The target was a YlbF family regulator, and the binder was a nanobody directed at a helical face of it.

Target sequence: MNTVVKLDKQIIMHKMQELCSLLLQDEGYKEMRDMIDQFAADEQATTQYEKFMEKHQALEEKERQNIELLASEIQVYEEEERALYDHPLIRRFIYAQREFSQLHQQISHYFTKSVELNRLPESNELGKKACGCGGSCSGSH

Starting nanobody: QLQLVESGGGLVQAGGSMRLSCAASRNVDPYSVGWHRQAPGKQRELVAKILIFLASYADSVKGRFTISRDNTKNTVYLQMNSLKVEDTAVYYCAAGLSKNKPSYWGQGTQVTVSS

Predicted starting complex, target first:
Amino acid sequence: MNTVVKLDKQIIMHKMQELCSLLLQDEGYKEMRDMIDQFAADEQATTQYEKFMEKHQALEEKERQNIELLASEIQVYEEEERALYDHPLIRRFIYAQREFSQLHQQISHYFTKSVELNRLPESNELGKKACGCGGSCSGSH
Amino acid sequence: QLQLVESGGGLVQAGGSMRLSCAASRNVDPYSVGWHRQAPGKQRELVAKILIFLASYADSVKGRFTISRDNTKNTVYLQMNSLKVEDTAVYYCAAGLSKNKPSYWGQGTQVTVSS
């Protein structure tokens, strides 16, 4: 019978619930969750960021097509990028989203490395991949 | 421009399950990506959305539907369990930064739940 040996998931899942409870109770977590909610509720802030992202995509597409960018296009893009960080709601959203993404990647990586190594990784073994789990690199911190 | 393509819809019996997929043309970060549905003669309504791993659901689907994402495939999924005839609708993938006003929409996929 190939199912005689089973993983005792109950204890592991109990520890996972404790971990999530600690996260949900963390005041920093609550504040970053509020930053995301406040940004998402502000039509001006979300519209400004979305328009910038559309411009970014348009410039990337020109580069893929080997279309030369005008110096004025680059200057406007850089000014608009700087303006994002001057906007308090946008800046706080970018920070909070990056922190949540990094935490998720760190937890996933720790689990994956522990199984891969068949032991707990040392701190120097956790920082080896610049591109997070799954090979998808957002790259920007 | 972010492009969204839905798949996985079709006909299913009440009580059954179905998984919808939303393939994005590029990485969906920092967008909130979600599913909306529109039944005949009704207004389009939000069903579920996800930002990073922060998921939220309409009350009518809580406990039955699960939204998830796979960033390696630029894909967002909607797992629909315990389907009811009332879940019959065209389901649209949508993305945006605004809580209430998505900026990008897919073409939709029909889900029909028969008794």

Residues are numbered sequentially along each chain, not by an antibody scheme. The target site combined a hydrophobic surface, including I36, F39, Y49, M53, F93 and F100, with an acidic stretch made up of E43, E50 and E54. At the start, the nanobody's CDR3 lay along the target from F39 to E54, CDR1 sat near M53, and CDR2 reached toward I36 and F100.

All structures and outcomes here were computed rather than measured, with each effect judged by comparing predicted interfaces. Each mutant was built from and compared with the best design so far, called the reference.

## Mutant 1: L51I, F53R, L97I

With L51I and F53R in CDR2 and L97I in CDR3, computed binding went down. Binder L97 had nestled among target F39, T46, Y49, E50, M53 and F93, while L51 touched target I36 and F53 lay against target F100 and H104. The mutant could not be placed reliably. Altered branching or a new charge may have suited these largely nonpolar contacts poorly, but the three effects could not be separated.

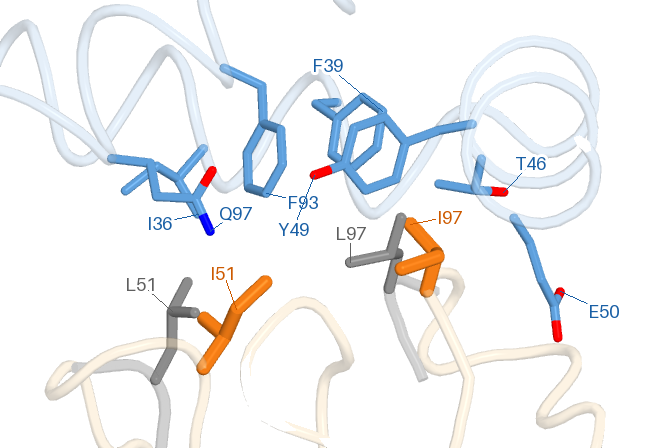
L97I and L51I are shown near target I36, F39, Y49 and F93, with old side chains gray, new ones orange and target residues blue. Throughout, dashed lines are the polar contacts of just the one model drawn; the description keeps to bonds found in a majority of the models.

## Mutant 2: G96Y, Y104K

The CDR3 replacements G96Y and Y104K lowered computed binding. Binder G96 had only grazed target E50, and Y104 had hydrogen-bonded to target E54. Lysine might seem a natural partner for these glutamates, but no dependable pose emerged. Either losing the ring at 104 or crowding the glycine's position could have been responsible.

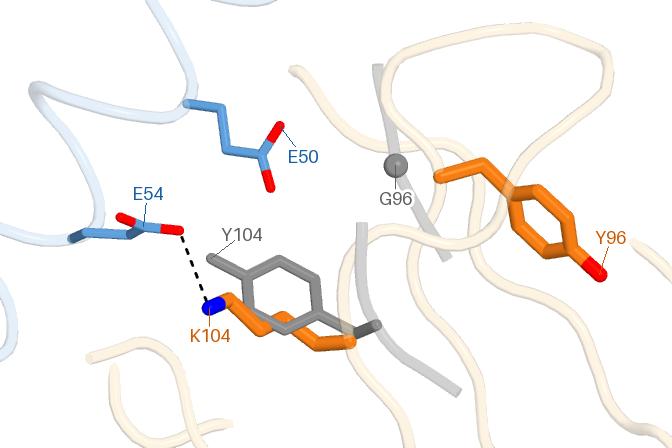
Y104K and G96Y are shown beside target E50 and E54.

## Mutant 3: K101R

Computed binding went up with K101R in CDR3. The lysine had scarcely reached target E43, whereas the arginine formed a salt bridge with it. Arginine's longer reach and broad charged group plausibly helped in this setting, even though binder L51 lost its contact with target I36. This mutant became the reference.

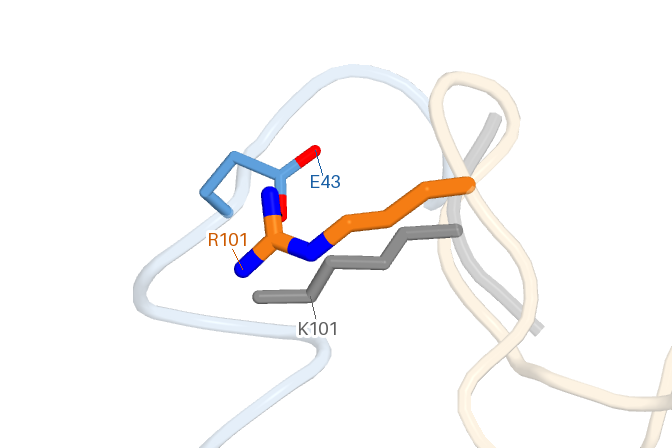
K101R is shown with target E43.

## Mutant 4: D29E, Y104W

Pairing D29E in CDR1 with Y104W in CDR3 raised computed binding. Binder D29 had brushed target Q97, and E29 found no steady partner. At 104, tryptophan exchanged the hydrogen bond to target E54 for packing against E50 and E54.

CDR1 also engaged differently: binder R26 gained a salt bridge to target E54, and binder Y31 packed against E50 and hydrogen-bonded to E54. These gains apparently outweighed the loss of contact between binder I52 and target F100. Both replacements were carried forward.

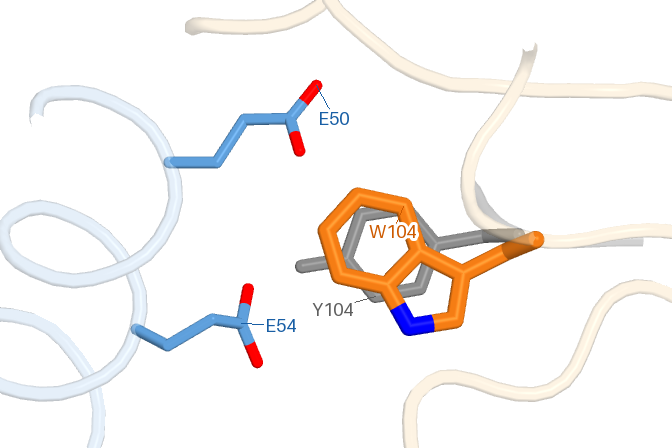
Y104W is shown next to target E50 and E54.

## Mutant 5: L54R, S98D

After L54R in CDR2 and S98D in CDR3, computed binding fell sharply. Binder L54 had rested on target R33 and F100, while S98 had hydrogen-bonded to target E43 and touched T46. The replacements would put arginine near R33 and aspartate near E43. Charge repulsion was therefore a reasonable suspect at both places, although there was no trustworthy pose to confirm it.

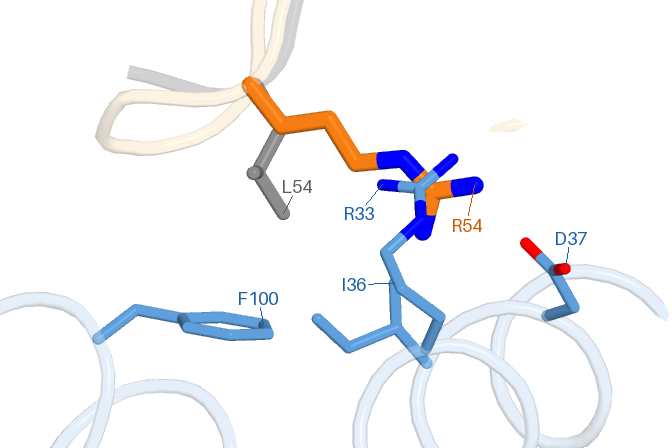
L54R is laid onto the reference pose, near target R33, I36, D37 and F100.

## Mutant 6: F53Q, G96R, K99V

Together, F53Q, G96R and K99V sent computed binding far down. In the reference, binder F53 touched target H104 and G96 lay at the edge of target E50. Binder K99 packed against target A40 and A41, with a backbone-to-backbone hydrogen bond to A40. That bond does not require lysine, but a branched valine or the loss of glycine could have changed the loop shape supporting it. The mutant's placement was too uncertain to tell.

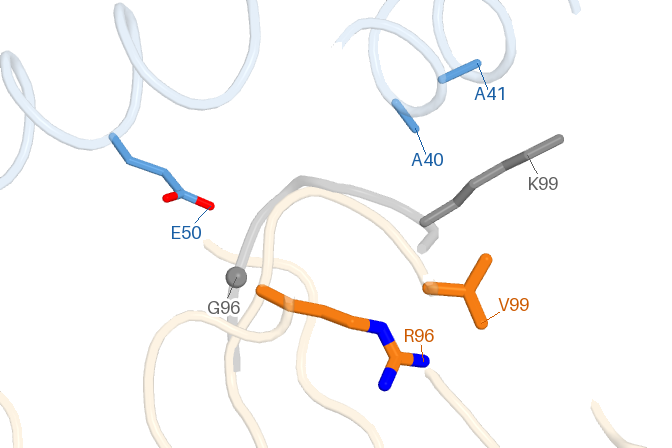
K99V and G96R are overlaid on the reference pose beside target A40, A41 and E50.

## Mutant 7: W104Y

The reversion W104Y brought computed binding down. Tyrosine recovered its hydrogen bond to target E54, but the tryptophan's packing disappeared, as did the contacts of binder R26 and Y31 with the acidic stretch. New hydrogen bonds from binder E29 to target Q97 and S101, and restored packing of binder I52 on target F100, did not compensate. Because E29 was retained, this isolated the advantage of tryptophan in this background.

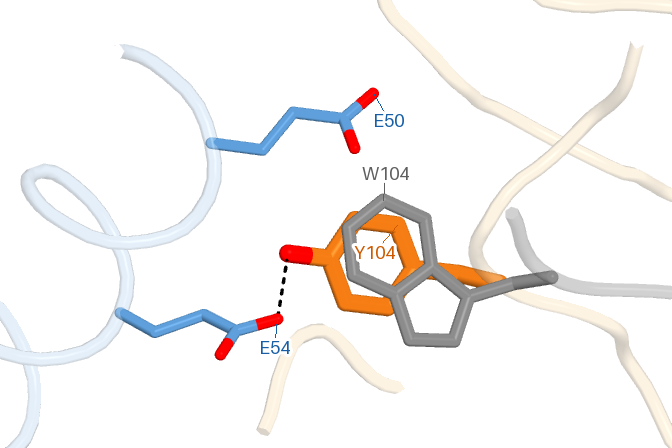
W104Y is shown with target E50 and E54.

## Mutant 8: Y31H, F53Y, S103A

Computed binding dropped steeply with Y31H, F53Y and S103A, one replacement in each CDR. Binder Y31 had contacted target E50, M53 and E54, F53 had touched target H104, and S103 had hydrogen-bonded to target E50. Alanine lacks serine's hydroxyl, and histidine cannot reach as far as tyrosine. Lost hydrogen bonds to the glutamates were thus a possible cause, though the prediction settled on no clear pose.

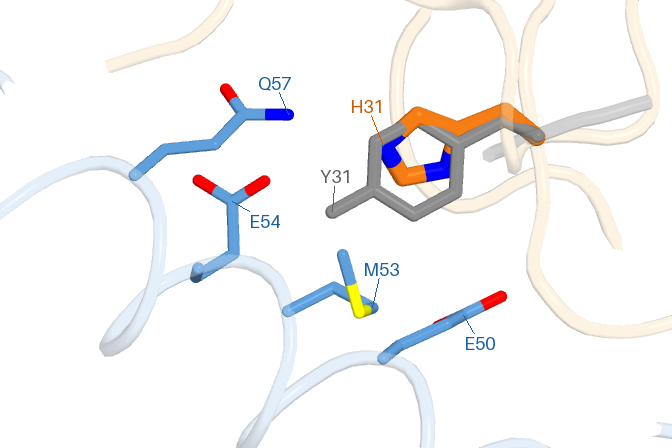
Y31H is laid onto the reference pose among target E50, M53, E54 and Q57.

## Mutant 9: I52V

The single CDR2 replacement I52V produced a large fall in computed binding. Valine, just one carbon smaller, still packed against target Q97, while the nearby binder L54 lost contact with target F100. Isoleucine may have helped position the loop, but so modest a change in contacts did not explain the size of the fall.

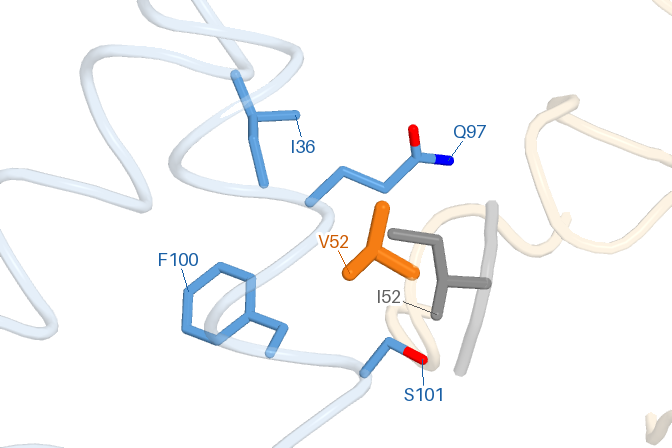
I52V is shown near target I36, Q97, F100 and S101.

## Mutant 10: N27Y, S98D, S103M

With N27Y, S98D and S103M, computed binding went down a long way. Binder N27 had made a backbone hydrogen bond to target Q57, and the two serines had bonded to target E43 and E50. No reliable pose was found. Neither aspartate nor methionine would ordinarily donate a hydrogen bond to glutamate, which suggested a cost at the serine positions without clearing N27Y.

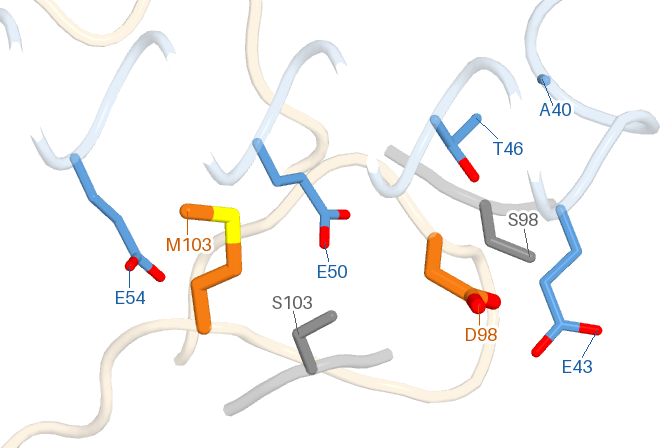
S98D and S103M are shown with target E43, T46, E50 and E54.

## Mutant 11: R101K

The reversion R101K left computed binding about the same. In this reference the arginine only skimmed target E43, and the lysine packed against it. The salt bridge seen in mutant 3 was already absent, which may be why giving up arginine made little difference. The reference kept R101.

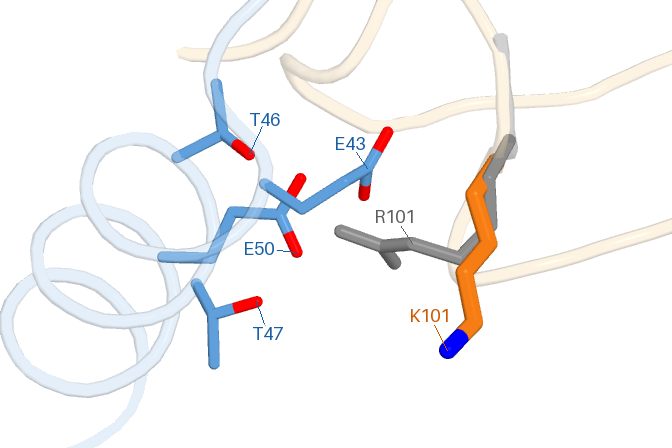
R101K is shown beside target E43, T46, T47 and E50.

## Mutant 12: P30W, L54G, W104Y

Combining P30W, L54G and W104Y moved computed binding up, and the pose shifted. Binder P30 had touched only target M53, whereas W30 spread across target I36, F93, Q97 and F100, a mostly hydrophobic patch well suited to an indole ring. Binder G54 gave up the leucine's contacts with target R33 and F100, but binder F53 now packed against R33 and I36.

Binder Y104 packed against target E50 and E54 while also hydrogen-bonding to E54, although binder R26 and Y31 lost their contacts with these glutamates. W104Y had been unfavorable alone, so its cost was either outweighed or removed in the new pose. All three replacements entered the reference.

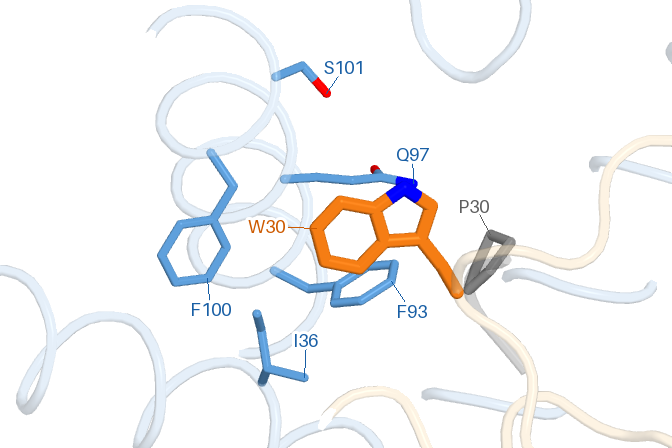
P30W is shown with the old binder laid onto the new pose, near target I36, F93, Q97 and F100.

## Mutant 13: W30S

Computed binding went down with W30S. Serine kept a contact with target F93 and hydrogen-bonded to Q97, but no longer reached I36 or F100. A new backbone hydrogen bond from binder Q1 to target Q57 did not make up the difference. This single replacement showed that W30 contributed, probably by covering the hydrophobic patch.

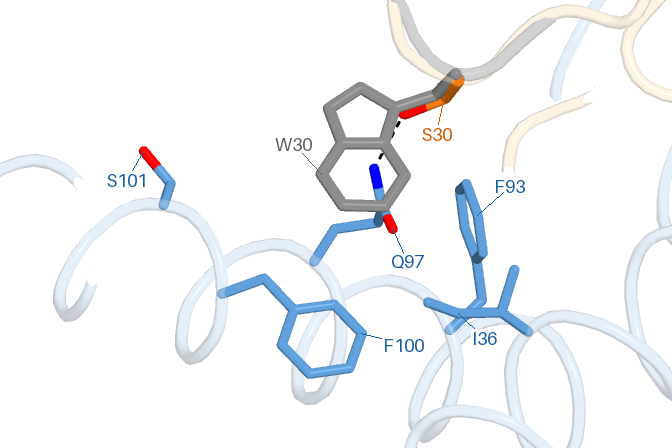
W30S is shown among target I36, F93, Q97 and F100.

## Mutant 14: R101S

R101S made no appreciable difference to computed binding. The arginine had formed a salt bridge with target E43 and a hydrogen bond to T47. Serine still hydrogen-bonded to E43, and binder Q1 gained a backbone bond to target Q57. A positive charge at 101 thus appeared dispensable in this pose. The reference was unchanged.

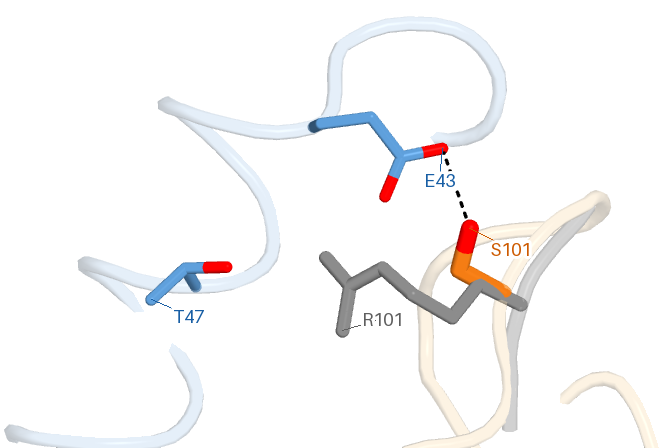
R101S is shown with target E43 and T47.

## Mutant 15: S103R

S103R drove computed binding down sharply. Serine's hydrogen bond to target E50 gave way to arginine packing against E50 and forming a salt bridge with E54. Binder Q1 and F53 also gained contacts, with target Q57 and D37 respectively. However, binder W30 lost target F93, and binder Y104 lost target E50. The larger side chain seemed to disturb a close fit that mattered more than complementary charge.

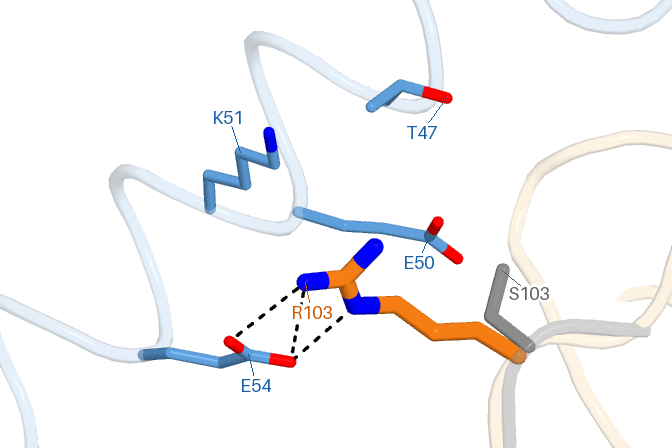
S103R is shown near target T47, E50, K51 and E54.

## Mutant 16: F53D, G96P

A large drop in computed binding followed F53D and G96P. Binder F53 had lain across target R33, I36 and F100, while G96 made only glancing contact with target E50. Aspartate would remove the aromatic packing, and proline would restrict the CDR3 backbone. Either could have done the damage, and the mutant had no well-defined pose.

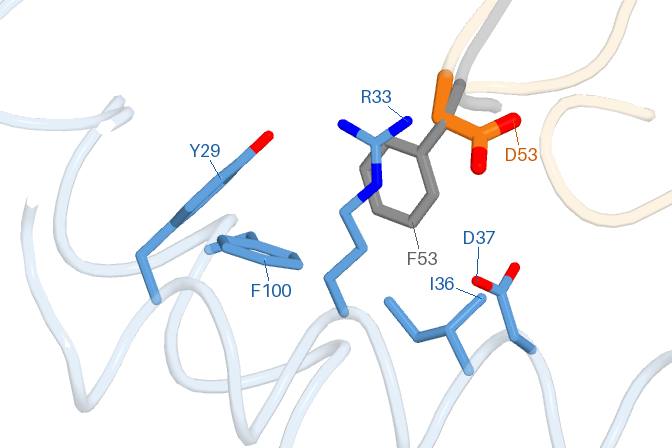
F53D is overlaid on the reference pose near target R33, I36, D37 and F100.

## Mutant 17: Y104P

With Y104P alone, computed binding fell far below the reference. The tyrosine had packed against target E50 and E54 and hydrogen-bonded to the latter. Proline offers neither an aromatic face nor a hydroxyl, and it may also have distorted the end of CDR3. Without a credible pose, those explanations could not be distinguished.

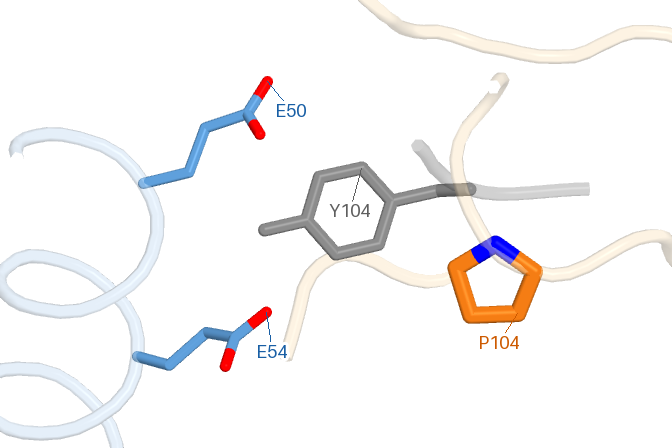
Y104P is laid onto the reference pose beside target E50 and E54.

## Mutant 18: F53K, N100Y, R101H

F53K, N100Y and R101H together took computed binding steeply down. Binder F53 had covered target R33, I36 and F100, N100 had lightly touched target A41 and E43, and R101 had bonded to target E43 and T47. The mutant could not be positioned with confidence. Since 101 had tolerated other residues, a lysine beside target R33 was a plausible culprit, but neither of the other replacements could be excluded.

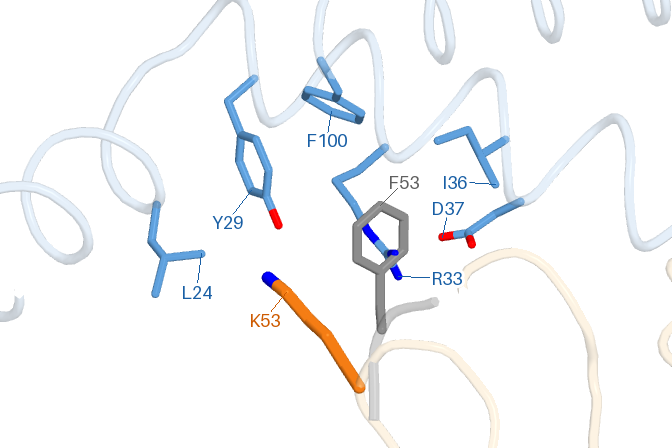
F53K is shown with target Y29, R33, I36, D37 and F100.

## The best design and what the target favored

Mutant 12 was the best design overall, differing from the start by D29E, P30W, L54G and K101R. Its computed binding was far above that of the starting nanobody, and its interface was predicted with moderate confidence.

Final nanobody: QLQLVESGGGLVQAGGSMRLSCAASRNVEWYSVGWHRQAPGKQRELVAKILIFGASYADSVKGRFTISRDNTKNTVYLQMNSLKVEDTAVYYCAAGLSKNRPSYWGQGTQVTVSS

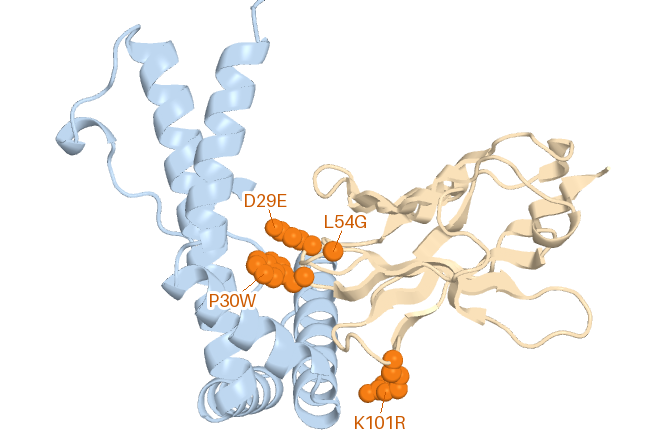
The final complex is shown with the target pale blue, the binder pale orange and the side chains that differ from the start as orange spheres.

On the hydrophobic side of the site, the predictions favored aromatic coverage: tryptophan at binder position 30 against target I36, F93 and F100, accompanied by binder F53 against target R33, I36 and F100. In CDR3, L97 packed against target F39, T46, Y49 and E50, and K99 made a backbone bond to target A40. Binder F53, L97 and K99 were never replaced alone, so the case for keeping them rested on their contacts and on combined replacements.

Along the acidic stretch, the predictions favored hydrogen-bond donors of suitable size. These were small serines at binder 98 and 103, facing target E43 and E50, and an aromatic residue at 104, where tryptophan did better in the earlier pose and tyrosine served in the final one. Binder position 101 was more permissive, with arginine helping initially but lysine and serine each matching it later.

The clearest things to avoid were shrinking binder W30 or I52, putting arginine at 103 and putting proline at 104. Mutants with charged residues at binder 53 or 54, aspartate at 98, or any tested replacement of G96 also had lower predicted binding, though always alongside other changes.